Q: How can a small protein grip a site where exposed backbone needs hydrogen bonds, amid a mix of greasy and charged side chains?

The target is a thioredoxin family protein from Guyparkeria sp.: MSDLENVEADLAYMQEQQIPMLLFFHATYCTYCQTVDDEFLQTMAESEEYDGRLIIRRVEIDSELPEIEWQGTSYTPVEFARLQGVELVPEVIYFAPDGKQVVDEIKGVTVPDFYPQYLDKRLRAAERCIEDPTLDVCTDGIDQPRRDLTSTD

The starting minibinder is: NIITPENADFLATIHIGGRYWDIYWRDGRVRIEADDGRVYEAAAPETDPNEMLDALREFIRQLQ

Predicted structure:
């Protein structure tokens, strides 16, 4: 699990492996973000159950570094998060290999004891969306406009 | 009942106007704490977090 640094490199790897990316937005001022990172996401990243099923990337939305290469331009994490419409932390967003967001976001921490189940449920749905992007779950509840890492609209 | 970080069913932090706001939700109510010590409570439906956040964002902007 690492900071997002090169969007196109990650998308290419996801396309090769046919796996989603879990993009985790957090901030230095956010206490509960540390719990999500250290306890839930780190555990997921170290678990053999999830090996080869996703990549996990972080964006620290109040930080200037590391810079994020995206479509030939370097962005700060602050700028990237703003372009993705992220204002609330913690937030988890899943992306498919085609660069489009799949499944609804996990905004904040709802019932913390069940947060790992919410991560797993979204992952399973994202895997289904890679196989069949026409499923309702792939776009139900997604913030509009739908995020697309291959577009700067 | 007073909403606390320990009994909340939803927790988040949002940054608006150069300060951060902690948000705690439970049983149709929301508590918002600014980093300067201001505290607000209101009724919030049990519905979509996006609708709650839009309302809170507007409320916070009107305080500015």
């Amino acid at each position: 699990m690492s900071d997002l640094e090169n969007v196109e490199a990650d998308l290419a790897y996801m396309q090769e492996q046919q796996i989603p990316m879990l993009l985790f937005f957090h901030a230095t001022y956010c206490t509960y973000c540390q719990t999500v990172d250290d306890e839930f996401l780190q555990t997921m990243a170290e678990s053999e159950e999830y090996d080869g099923r996703l990549i996990i990337r972080r964006v620290e939305i109040d930080s200037e570094l590391p810079e994020i290469e995206w479509q030939g331009t370097s962005y700060t994490p602050v700028e990237f998060a703003r372009l993705q419409g992220v204002e609330l932390v913690p937030e988890v967003i899943y992306f498919a290999p085609d660069g489009k967001q799949v499944v609804d976001e996990i905004k904040g921490v709802t019932v913390p004891d069940f947060y790992p189940q919410y991560l797993d449920k979204r992952l399973r749905a994202a895997e289904r969306c890679i196989e069949d992007p026409t499923l309702d779950v792939c776009t139900d509840g997604i913030d509009q406009p739908r995020r697309d890492l291959t577009s700067t609209d | 009942n007073i909403i606390t970080p320990e009994n909340a069913d939803f927790l988040a932090t949002i940054h608006i106007g150069g300060r951060y706001w902690d948000i705690y939700w439970r049983d149709g109510r929301v508590r918002i704490e600014a980093d300067d010590g201001r505290v607000y409570e209101a009724a919030a439906p049990e519905t979509d977090p996006n609708e709650m956040l839009d309302a809170l964002r507007e409320f916070i902007r009107q305080l500015q």

A: All structures and binding effects here are computed, not measured. The binder lays its first strand along the target's loops, with D9, L11 and T13 making backbone hydrogen bonds to target V111, V109 and V89. Its helix reaches target E87, L88 and K107.

Q: What do A12E and Y20Q do?

A: Binder A12, in the first strand, touches target L88, and binder Y20, in the second, touches target Y29. The pair is predicted to impair binding severely, leaving no reliable pose. Burying a charge beside leucine may be costly, though neither replacement is isolated.

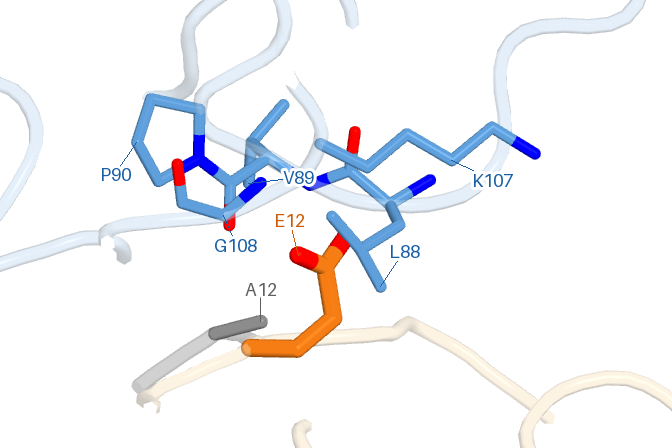
A12E overlaid on the earlier pose near target L88 and K107, with the old side chain gray, the new orange and target residues blue. Each close-up shows one of several predicted models, with close polar atoms joined by dashes; the discussion ignores those that don't recur across predictions.

Q: And D9R with H15P?

A: In the first strand, D9 bonds to target V111 and H15 meets target Y29. This mutant is predicted to improve binding and becomes the running best. R9 trades the backbone bond for contact with target P112, while P15 stays against target Y29. The pose shifts, bringing binder F10 to target C30 and Y32, perhaps a better setting for its ring.

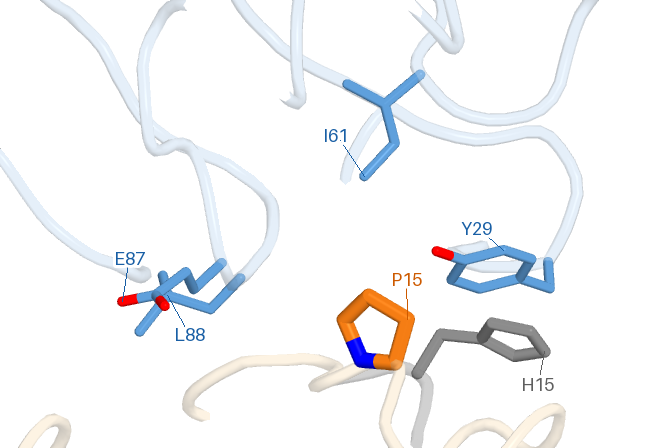
H15P near target Y29, I61 and L88.

Q: What about Y20F alone?

A: Binder Y20 rests against target Y29. The replacement is predicted to be neutral and is not kept. F20 holds the same contact, so the hydroxyl seems dispensable.

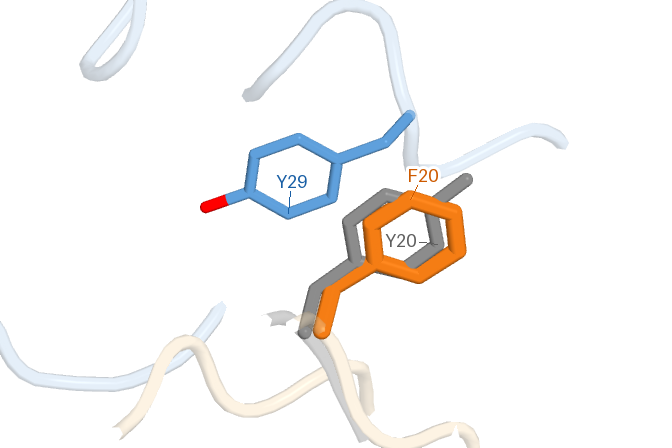
Y20F beside target Y29.

Q: How do R9W, I14W and L53I fare?

A: Binder R9 meets target P112, I14 grazes target E87 and L88, and helical L53 touches target L88, K107 and T110. The predicted loss is large. W9 regains the bond to target V111, W14 packs more closely, and I53 loses target T110. Binder F10 leaves target C30 and Y32 as the pose shifts, possibly undoing the earlier gain.

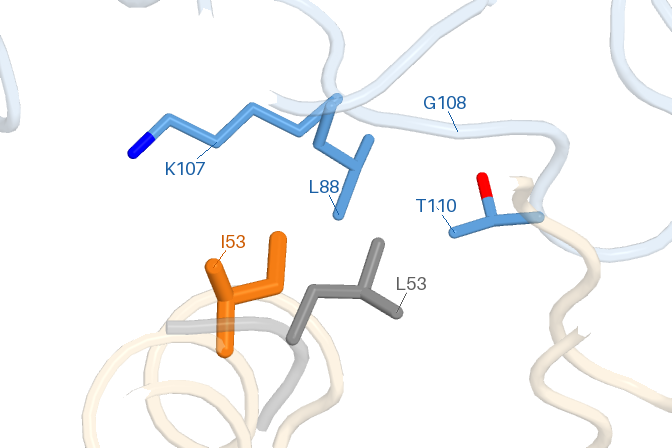
L53I near target L88, K107 and T110.

Q: What happens with R9Y, F10M and N50W?

A: Binder R9 touches target P112, F10 touches target C30 and Y32, and helical N50 hydrogen-bonds to target D104, E105 and K107. The mutant is predicted to be strongly deleterious. Y9 moves to target V111 and M10 to target T110, while W50 meets target K107 without those bonds. Losing both ring packing and polar anchoring may explain it.

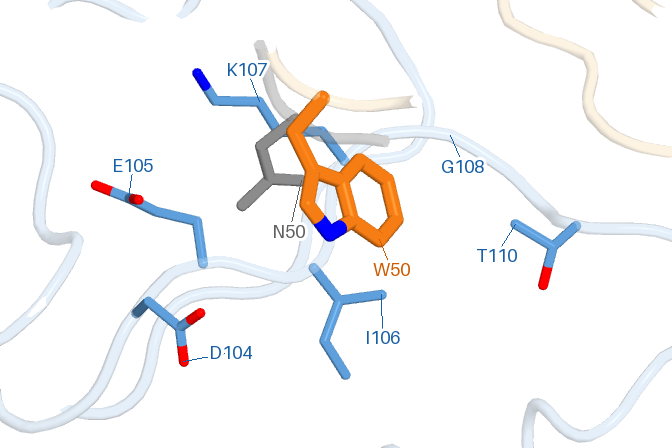
N50W near target D104, E105 and K107.

Q: And T13A with Y20F?

A: Both original residues touch target Y29. The pair is predicted to impair binding, although those contacts and the backbone bond to target V89 persist. Since Y20F alone appears neutral, the smaller side chain at 13 is the likely cause.

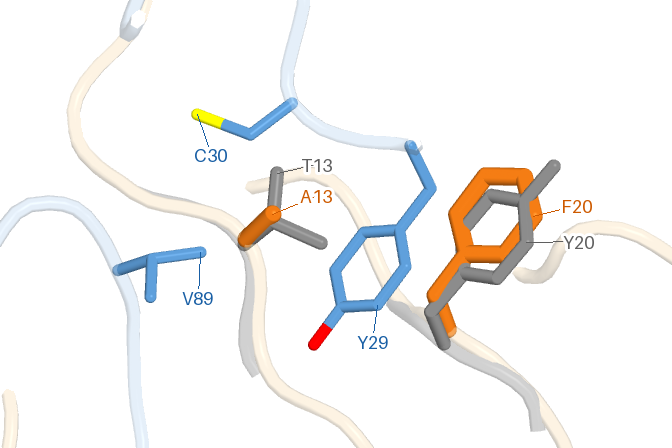
T13A and Y20F near target Y29, C30 and V89.

Q: What of L11A, T13G and Y24F?

A: Binder L11 and T13 bond to the target backbone and touch target T110 and Y29, respectively; second-strand Y24 has no lasting contact. A large loss is predicted, with no dependable placement. Smaller side chains and glycine's flexibility could loosen the binding strand.

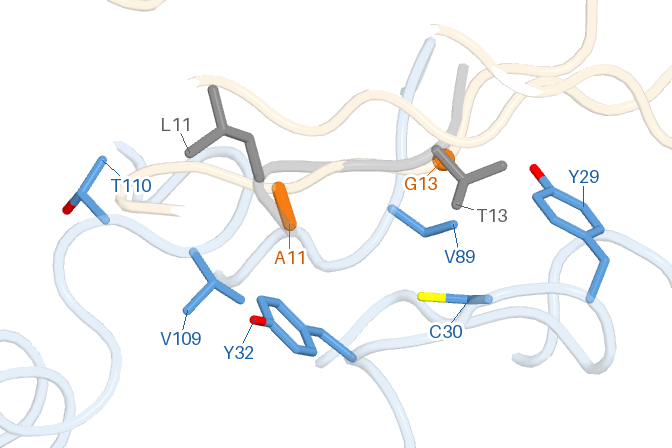
L11A and T13G near target Y29, V89 and V109.

Q: How about F10M, L11I and A12L?

A: Binder F10 meets target C30 and Y32, L11 meets target T110, and A12 skims target L88, V89, P90 and G108. Together they are predicted to be deleterious. In a shifted pose, I11 reaches target Y32 and L12 target L88, but M10 makes only glancing contact. The new packing may not repay the loss of the ring.

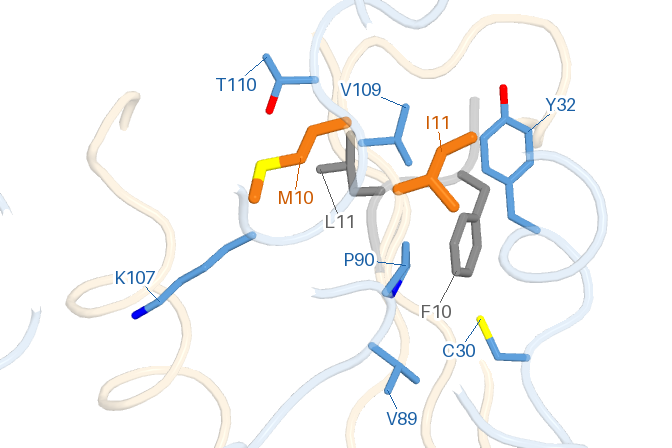
L11I and F10M near target C30, Y32 and V109.

Q: What does T13I do?

A: Binder T13 lies against target Y29 and bonds to target V89. The replacement is predicted to be beneficial and joins the running best. I13 keeps both interactions and adds target C30, while binder F10 gains target V109 and binder I14 gains target L88. Isoleucine probably preserves threonine's strand-friendly branching while offering more nonpolar surface.

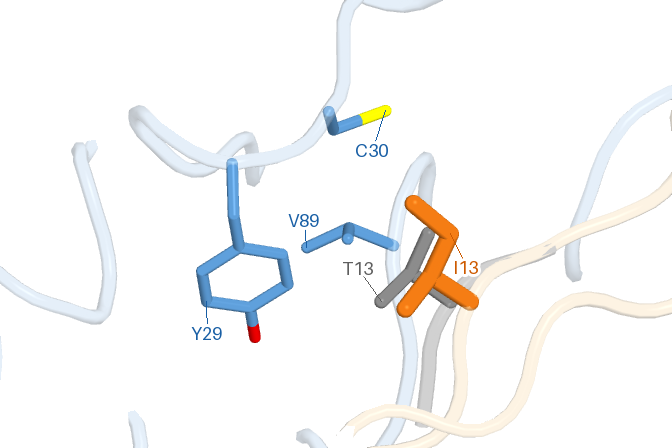
T13I near target Y29, C30 and V89.

Q: And I3Y with Y24W?

A: Neither binder I3, in the N-terminal loop, nor Y24 steadily touches the target. The pair is predicted to impair binding greatly. The new residues make no steady contact either, so contacts do not explain this result.

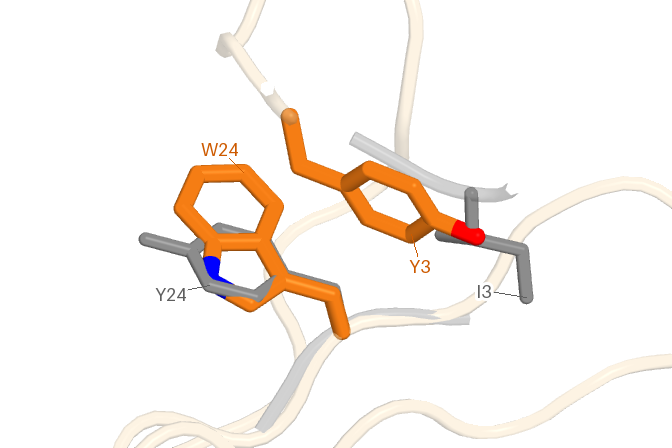
I3Y and Y24W, with the old binder overlaid on the new pose.

Q: What about F59Y?

A: Binder F59 is in the helix, without lasting target contact. Predicted binding is essentially unchanged, and the running best stands. Y59 also stays off the target, which may be why its hydroxyl matters little.

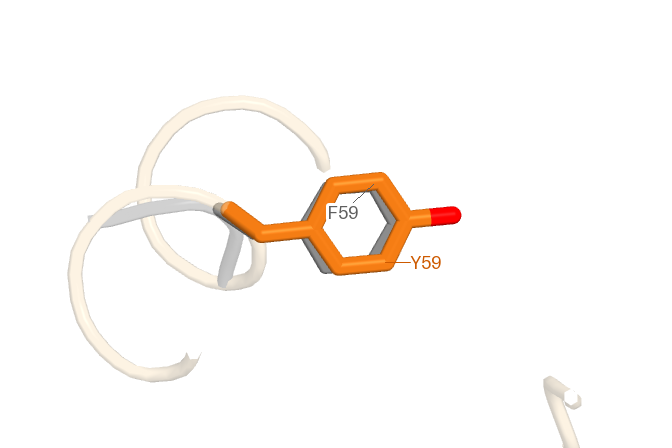
F59Y in the binder.

Q: How do I23V, D36N and P45T fare?

A: Binder I23 is in the second strand, D36 and P45 are in loops, and none steadily engages the target. They bring a large predicted loss and an uncertain pose. Contacts offer no explanation, though the binder's own fold might suffer.

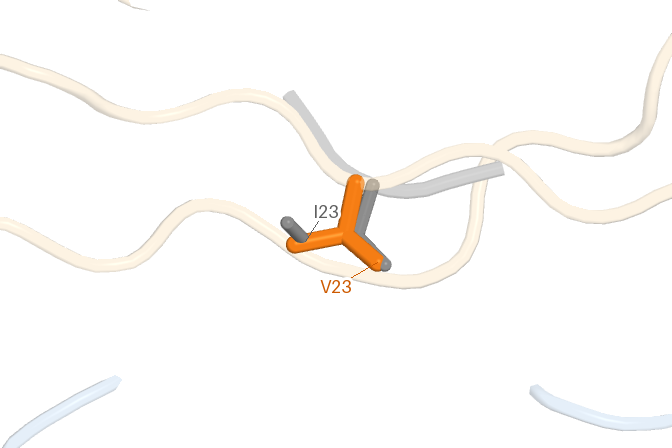
I23V in the binder.

Q: What happens with I2F, I3Y and R57V?

A: Binder loop residues I2 and I3 lack steady contacts, while helical R57 forms a salt bridge with target E87. The mutant gives a predicted gain and becomes the running best. F2 nestles among target Y32, T35, V36, F40, V109 and P112, and Y3 brushes target Y32. V57 still touches target E87, whose salt bridge passes to binder R61. Covering the largely hydrophobic patch with F2 is a plausible reason, but no replacement is isolated.

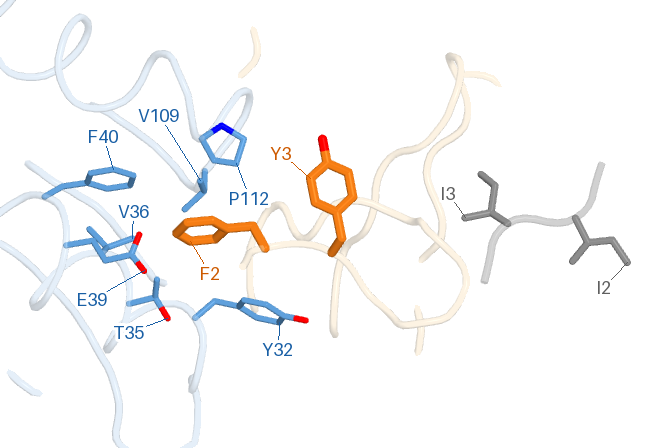
I2F and I3Y near target Y32, F40 and P112, with the old binder overlaid on the new pose.

Q: And A12I?

A: Binder A12 lightly contacts target L88, V89, P90 and G108. This replacement is predicted to be highly deleterious, and no trustworthy pose emerges. The space probably suits only a small residue, consistent with the losses in mutants carrying glutamate or leucine there.

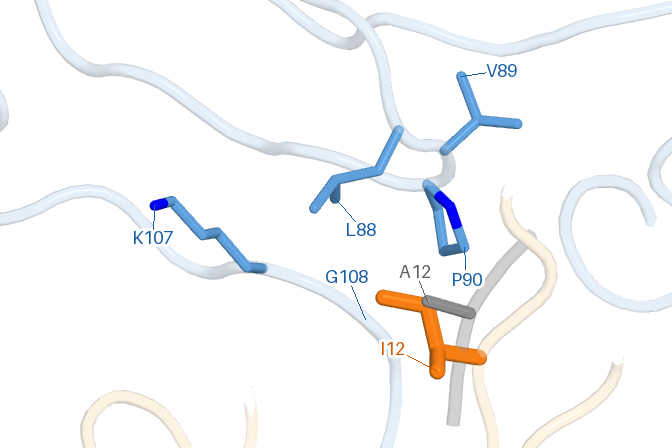
A12I near target L88, P90 and G108.

Q: What does N1M do?

A: Binder N1, at the chain's tip, grazes target Y32, T35 and E39. The replacement is predicted to impair binding. M1 finds no steady partner, and binder F2 loses target V36 and V109, suggesting that asparagine helps seat the neighbouring ring.

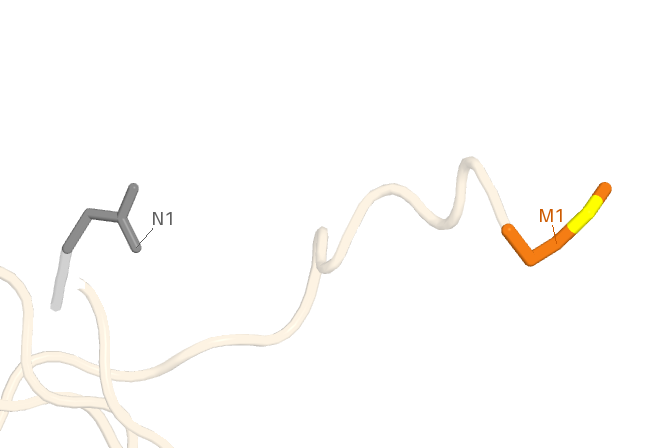
N1M, with the old binder overlaid on the new pose.

Q: How about N1L, R9N and L53R?

A: Binder N1 has those same light contacts, R9 touches target P112 and bonds to the backbone of target T110, and L53 lies against target L88 and K107. The predicted loss is large, with no reliable placement. Arginine near the target's lysine could be repelled, and the shorter N9 might not reach its partners.

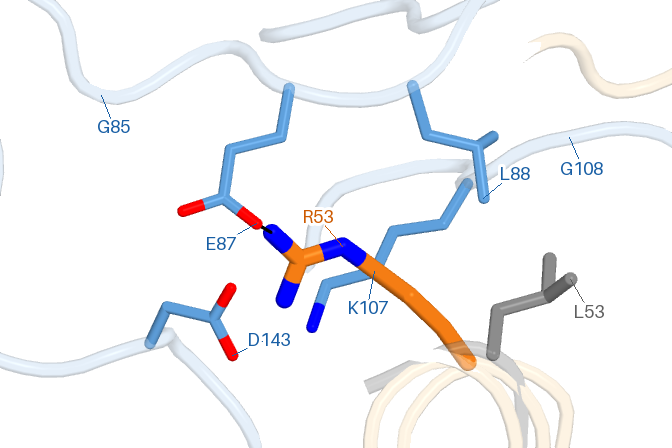
L53R near target E87, L88 and K107.

Q: What of I14D, Y20F and P49L?

A: Binder I14 skims target E87 and L88, Y20 meets target Y29, and helical P49 meets target T110. The mutant is predicted to impair binding severely, leaving the pose unresolved. Y20F appears neutral earlier, so likelier causes are aspartate near target E87 or a disturbed start to the binder's helix.

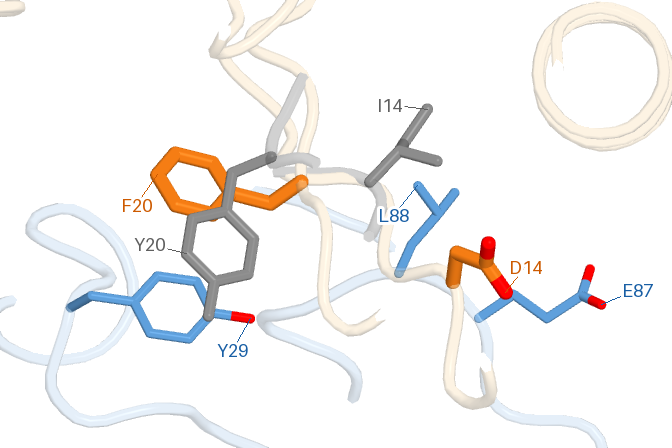
Y20F and I14D near target Y29, E87 and L88.

Q: And F10Y, A12W and I13M?

A: Binder F10 touches target Y32, P90 and V109, A12 sits near target L88, and I13 touches target Y29 and C30. The combination is predicted to be strongly deleterious, with no dependable pose. Crowding by W12 would fit the other results at that position, though the added hydroxyl at 10 and lost branching at 13 may contribute.

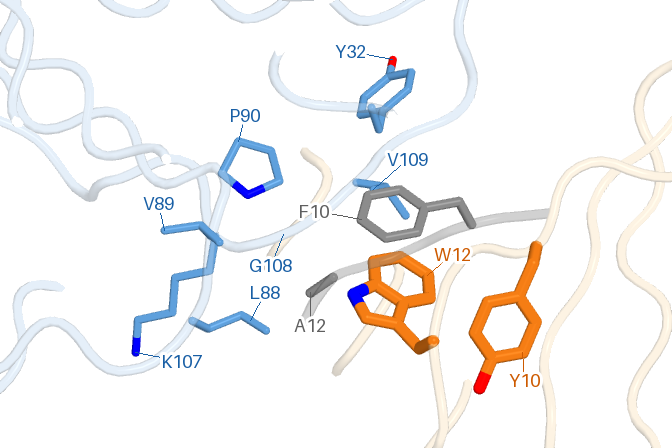
F10Y and A12W near target Y32, L88 and P90.

Q: Which design is best overall?

A: It carries I2F, I3Y, D9R, T13I, H15P and R57V: NFYTPENARFLAIIPIGGRYWDIYWRDGRVRIEADDGRVYEAAAPETDPNEMLDALVEFIRQLQ

Its predicted gain over the start is large, and its interface is modelled with confidence.

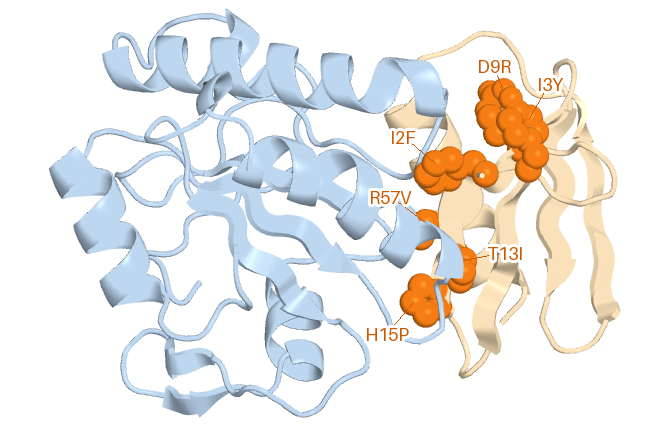
The final complex, with the target pale blue, the binder pale orange and side chains that differ from the start as orange spheres.

Q: What does this target want from a binder?

A: The predictions favor a strand whose positions 11 and 13 hydrogen-bond to the backbone of target V109 and V89, surrounded by nonpolar packing. That means a branched hydrophobe at 13 against target Y29 and C30, phenylalanine at 10 by target Y32, and another at 2 in the patch around target V36 and F40. Binder P15 and an aromatic ring at 20 also meet target Y29, while binder R9 reaches target T110 and P112.

Along the helix, they favor a hydrogen-bonding N50 by the backbone of target E105 and K107, and a nonpolar L53 against target L88. Binder D54 and R61 supply opposite charges to target K107 and E87. Many of these preferences come from grouped replacements or modelled contacts alone.

The predictions argue against enlarging A12, shrinking position 13 or making N1 hydrophobic. More tentatively, they disfavor an acid at 14, a positive charge at 53, and treating residues away from the interface as free to change.